The target is a bacterial protein annotated as Transposase IS110-like N-terminal domain-containing protein.

Target sequence: MTTRQRSTSSSTDPPVRREVVLGVDTHGEVHVAAVVSLLGKVLGTESFPATAVGYRRLLVWARKLGTVRRAGVEGTGTFGGGLSRYLLAQQIQVFEVNRPL

Starting minibinder: QLSIEERIRNYFFIFLISAGGSKKSFKEGKKKLDKLLKEFKISKKIIKKIYKILDKYAKTVKKLSKTSSFAEVMAYILKALAKIDIKEILKKN

Here is the predicted structure of the unmutated complex.
């Protein structure tokens, strides 16, 4: 009886996660997040409180949908500074978008 | 792991997403892309071709930014970028 695992047992490795892009529309009390594939498909949207706990939950949620390397954050000059700092600390490249008043 | 192609694609993303912002934002996005293309010594002929393609998408992004969610604008941009064969464009440089 052989006790040695075959190379096919490597199928138990974690699945490869696709890269996605995080987009966040920032507001005073909530942030509306979307995760978008590199082919332009919206994979999910969700709202999170504009708090430290909310930022963590937002990123945990986004990472369930793919590997997050980049984020677009709209409204950082008004409401998005806290989120942008959090994402930068998590080694995510942040692209800030500020609309005219 | 970022290739030249990926770096340029990221700056195309910056350019297009800033088209949905203020005029100042768009100007800054263009400035960043110009600087990158100069850094990679992309010829004037190829730069002109790049902007001919990107300016069409930027016009649509600006229009969508007034009527659509940020998620929908980002989806449009990423879909547009997937259609641009950067490797083929750079092959002629």

Every structure and binding outcome described here is a computational prediction, not a measurement.

## Trial 1: A75G and L78Y

What happens when the binder's fourth helix takes both A75G and L78Y? Predicted binding is much weaker than for the starting design, which remains the baseline. Residue 75 only grazes the target in either form. L78 rests against target V21 and V36, whereas Y78 trades V36 for L38. Binder F13 also loses target F95, and binder S22 loses its backbone hydrogen bond to target N98. This trial cannot apportion blame between the substitutions.

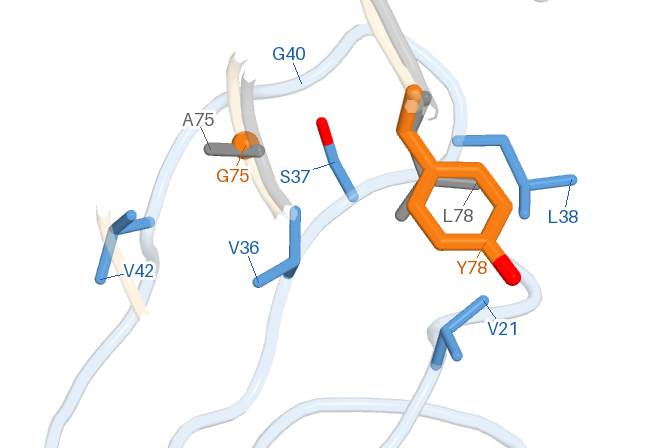
L78Y and A75G near target V21, V36, L38 and G40, with old side chains gray, new ones orange and target residues blue. Throughout, dashed lines are the polar contacts of just the one model drawn; some don't hold up in repeat predictions, and the text doesn't count them.

## Trial 2: G21L

Can a binder loop accommodate G21L? The substitution is predicted to be strongly deleterious. G21 skims target residues V97 to P100, and with leucine the binder cannot be placed reliably. The loop may need glycine's small size or backbone freedom.

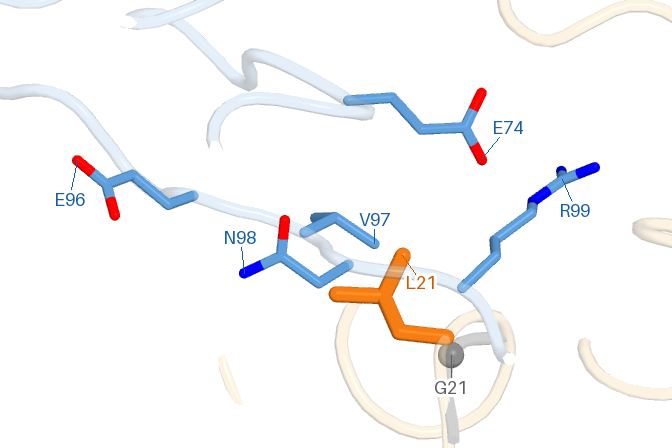
G21L, overlaid on the baseline pose, near target E74, V97, N98 and R99.

## Trial 3: F13Y

How does F13Y fare in the binder's first helix? It ranks far worse. Both rings lie against target F95, so the contacts do not explain the drop. The added hydroxyl may be costly to bury.

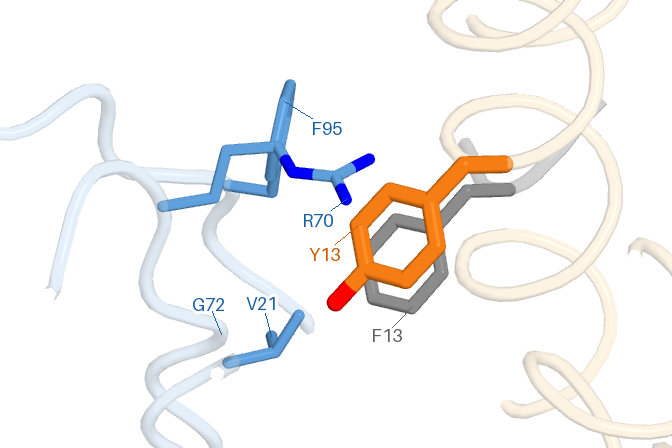
F13Y with target V21, R70, G72 and F95.

## Trial 4: A71W

What does A71W do in the fourth helix? It is predicted to destabilize the complex. Alanine lightly brushes target A34, V36 and V42, while tryptophan presses against A34, V42 and T45. However, neighboring binder F70 loses target G23 and V24, suggesting that the bulky ring gains its contacts by displacing more useful ones.

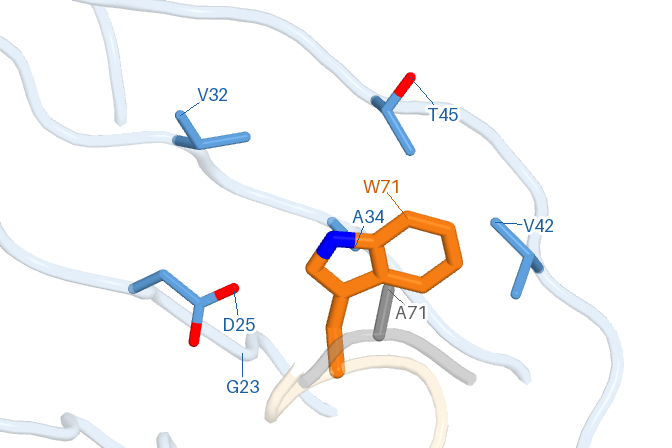
A71W with target G23, A34, V42 and T45.

## Trial 5: F70Y and K79Q

What follows from pairing F70Y with K79Q in the same helix? Predicted binding is far weaker. F70 covers target G23, V24, G72 and E74, where the glycines plausibly leave a flat surface for a ring. Y70 instead meets D25, E74 and R99. Q79 settles against target V21, L38 and G40, whereas lysine only grazed L39 and G40. The binder adopts a different pose, so these contacts are no simple local gain.

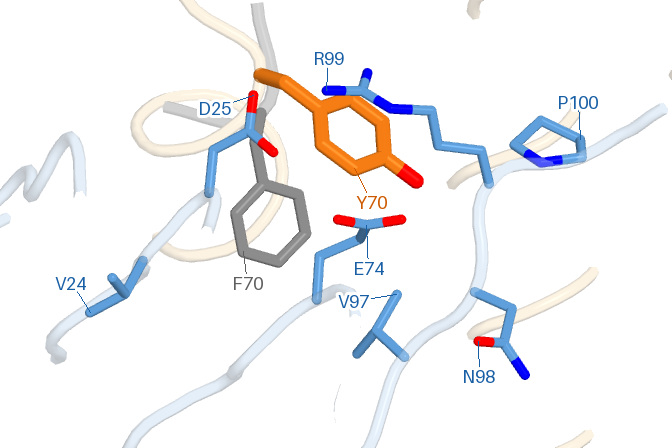
F70Y with target V24, D25, E74 and R99.

## Trial 6: F70Y

And what about F70Y alone? It also ranks far worse. The ring keeps target G72 and reaches V97 but leaves G23, V24 and E74, and binder S22 loses its backbone bond to target N98. The hydroxyl alone is enough for a large penalty, perhaps because it does not fit where phenylalanine sits.

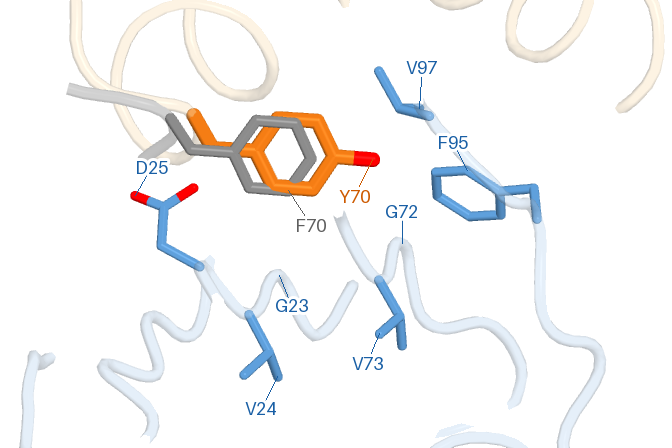
F70Y with target G23, V24, G72 and V97.

## Trial 7: A75D

How does the fourth helix respond to A75D? The change is predicted to destabilize the complex severely. A75 lies at the edge of contact with target V36, G40 and V42, and the aspartate variant has no dependable docked structure. Those nonpolar neighbors probably offer nothing to compensate a charge.

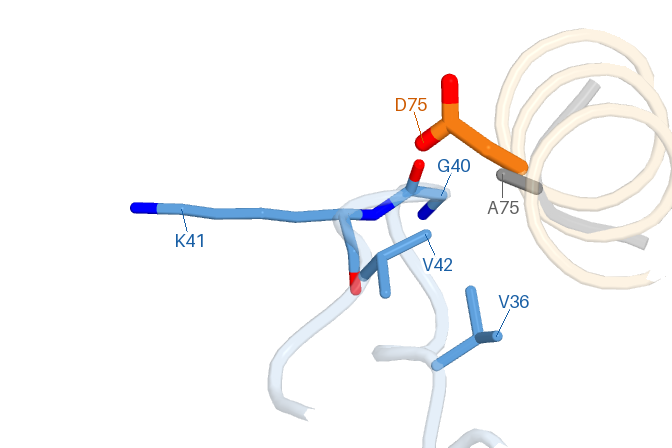
A75D, superimposed on the baseline pose, with target V36, G40, K41 and V42.

## Trial 8: L78Y

What does L78Y do without A75G? It is predicted to be highly deleterious by itself. Tyrosine again exchanges target V36 for L38, and here it hydrogen bonds to target R70. Binder F70 gains a backbone hydrogen bond to target D25 but loses G23 and V24, and the bond from binder S22 to target N98 disappears. The new polar contacts apparently cannot repay the disturbed fit.

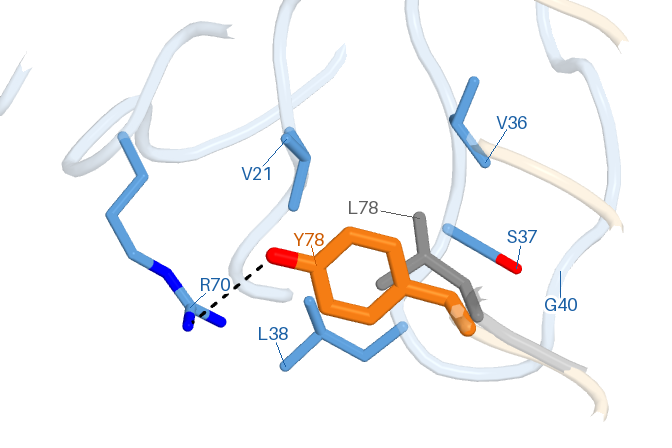
L78Y with target V21, V36, L38 and R70.

## Trial 9: F70W and L78F

What if the fourth helix carries F70W and L78F together? Predicted binding is much weaker. The baseline seats F70 over target G23 and G72 and L78 against V21 and V36, but this variant yields no trustworthy arrangement. Crowding is plausible, though either enlargement could be responsible.

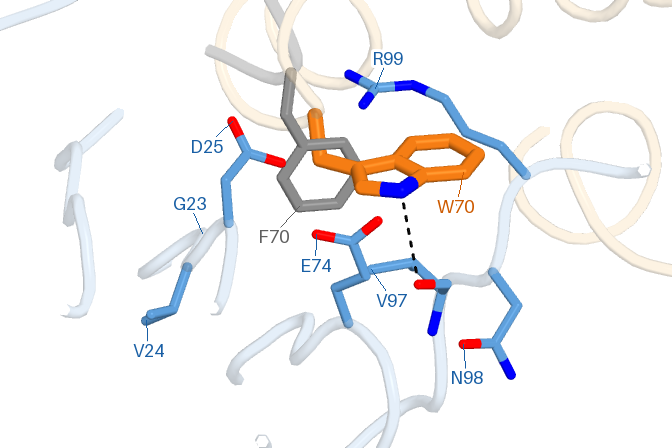
F70W with target G23, V24, D25 and E74.

## Trial 10: I17L and L78M

How do I17L in the first helix and L78M in the fourth perform? The pair is predicted to be beneficial, and it becomes the baseline. L17 keeps isoleucine's contact with target V97 and adds F95. M78 retains target V21 and V36 while reaching L38, which both tyrosine variants reached only by giving up V36. Flexible, nonpolar methionine seems suited to this patch, but neither substitution can be credited separately.

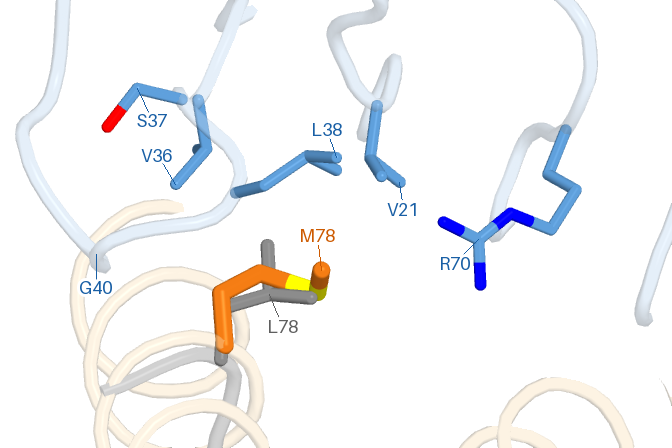
L78M with target V21, V36, L38 and R70.

## Trial 11: F70L and M78I

What comes of combining F70L with M78I? The variant ranks far below the new baseline. L70 keeps target G23 and V24 and forms a backbone hydrogen bond to D25, but gives up G72 and E74. I78 retains methionine's partners and adds target G40. Binder S68 and K79 gain contacts with target R99 and G40 respectively, while binder F13 loses target V21 and binder L17 loses F95. Reduced coverage at position 70 is a plausible cause, though it is not isolated.

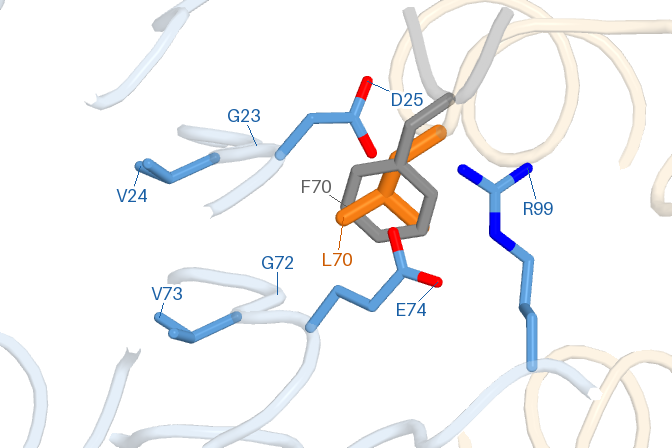
F70L with target G23, V24, D25, G72 and E74.

## Trial 12: N10S

What is the effect of N10S in the first helix? It is predicted to be neutral, and the baseline keeps asparagine. N10 hydrogen bonds to target R70, whereas the shorter serine merely brushes Q93 and F95. That hydrogen bond seems to contribute little.

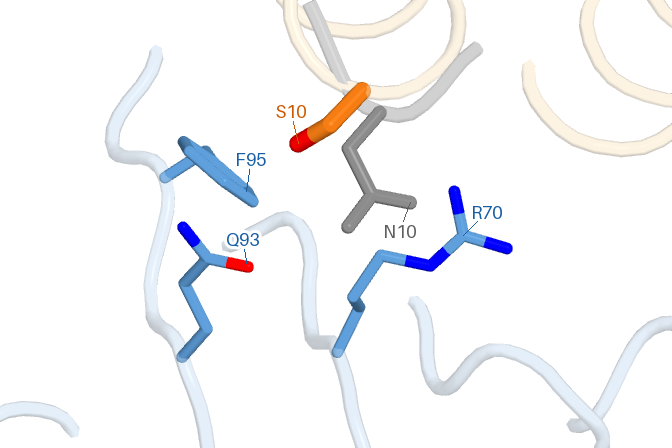
N10S with target R70, Q93 and F95.

## Trial 13: G21W and S22N

How does the loop handle G21W with S22N? Together they are predicted to destabilize the complex greatly. Tryptophan replaces glycine's faint contacts with close ones to target E74, V97, N98 and R99. Yet N22 only grazes N98, losing the backbone hydrogen bond that S22 made. As with G21L, replacing glycine may distort the loop, although S22N could also contribute.

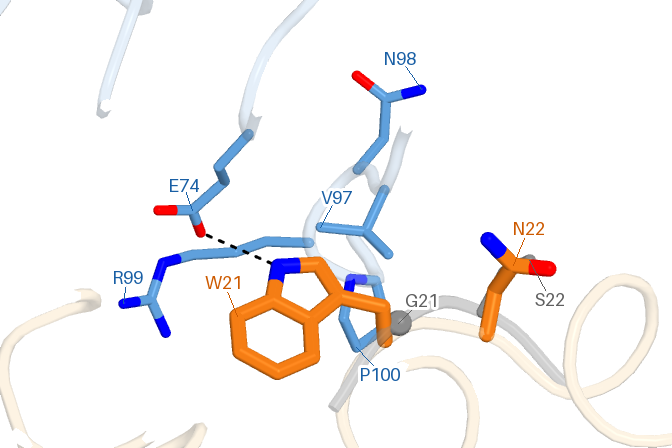
G21W and S22N with target E74, V97, N98 and R99.

## Trial 14: L17V

What does L17V change in the first helix? Predicted binding becomes far weaker. Leucine sits snugly against target F95 and V97, which valine scarcely reaches. Binder F13 picks up target R70, but binder M74 loses target G23. Valine is probably too short to fill this space.

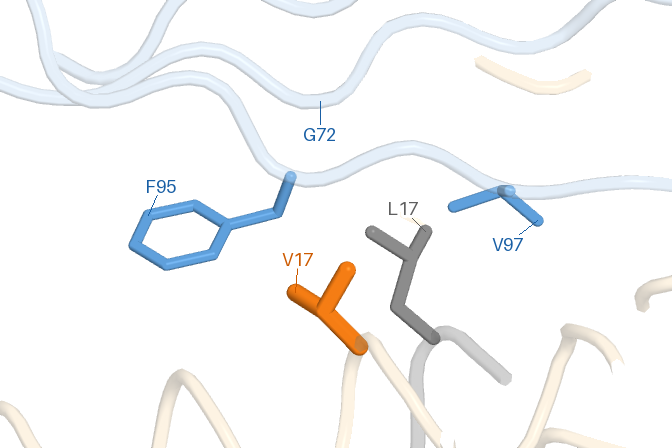
L17V with target G72, F95 and V97.

## Trial 15: N10D

How does N10D compare with the baseline? It is predicted to stabilize the complex and is carried forward. Asparagine's hydrogen bond to target R70 gives way to salt bridges with R69 and R70. Since serine made little difference and aspartate is about asparagine's size, the negative charge is the likely source of the gain.

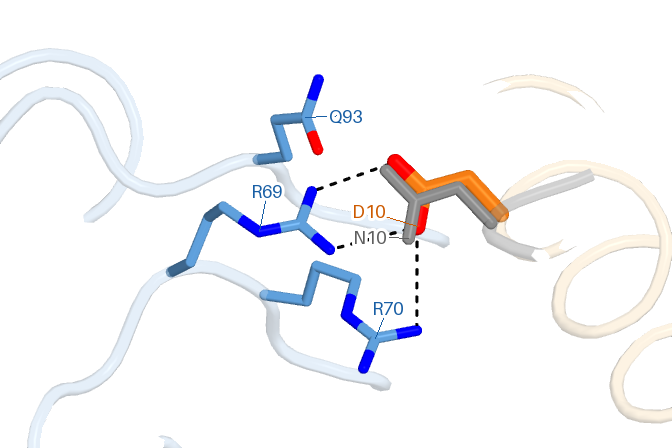
N10D with target R69, R70 and Q93.

## Trial 16: M78K

What results from M78K in the fourth helix? It is predicted to be severely deleterious. Methionine nestles among target V21, V36 and L38, while lysine leaves the binder's placement uncertain. Both side chains are long and flexible, so the likely problem is a charge in a hydrophobic patch.

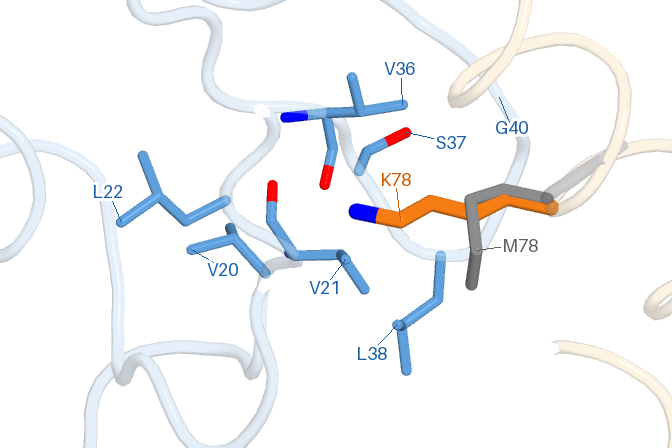
M78K, laid over the baseline pose, with target V21, V36 and L38.

## Trial 17: I14Y

What happens with I14Y in the first helix? Predicted binding is stronger, and this variant becomes the baseline. Both side chains contact target F95, but tyrosine offers an aromatic face. Binder D10 and Y11 now also meet F95, and binder F13 gains target G72, although binder L17 loses F95. The helix appears to settle more favorably around the target's ring.

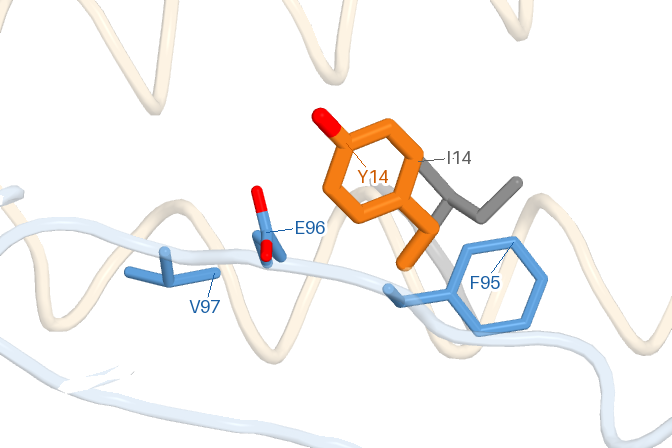
I14Y with target F95, E96 and V97.

## Trial 18: A75Y

How does A75Y fare in the fourth helix? It ranks worse, so alanine stays. Tyrosine makes closer contact with target G40 and V42 than alanine does, but no longer borders V36. These contacts do not clearly explain the decline, though the site may simply suit a small side chain.

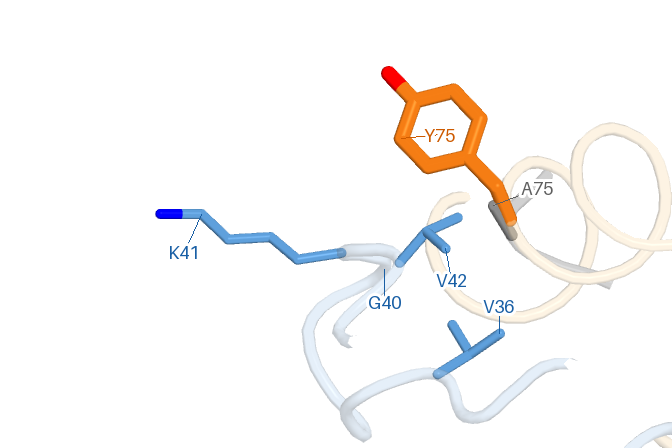
A75Y with target V36, G40, K41 and V42.

## What the predictions favor

The best design comes from trial 17 and carries N10D, I14Y, I17L and L78M. It ranks far better than the starting design, and its interface is predicted with confidence.

Final sequence: QLSIEERIRDYFFYFLLSAGGSKKSFKEGKKKLDKLLKEFKISKKIIKKIYKILDKYAKTVKKLSKTSSFAEVMAYIMKALAKIDIKEILKKN

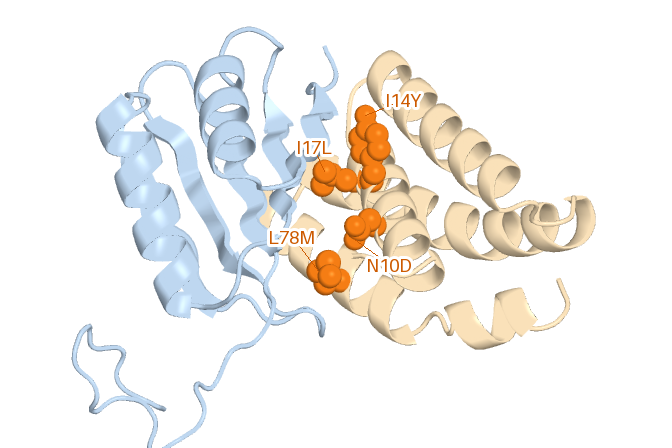
The final complex, with the target pale blue, the binder pale orange and side chains that differ from the start as orange spheres.

The predictions favor a mostly hydrophobic interface in which two binder helices cover the target's strands. In the first helix, F13 and Y14 join Y11 around target F95, and position 17 needs enough nonpolar reach to meet target V97, as leucine has. Position 10 benefits from a negative charge facing target R69 and R70. The following loop does best with G21 and S22, preserving the backbone hydrogen bond to target N98.

In the fourth helix, the predictions favor phenylalanine at 70 over target G23 and G72, with M74 against target V21 and G23. Position 78 suits a nonpolar, nonaromatic side chain such as methionine, spanning target V21, V36 and L38. Alanine remains the preferred residue at 71 and 75.

The changes to avoid are tyrosine at 13, 70 or 78, aspartate at 75, lysine at 78, valine at 17, and bulk at 21, 71 or 75. Extra contacts at one position tend not to improve predicted binding when they cost binder F70 its seat or the loop its backbone bond.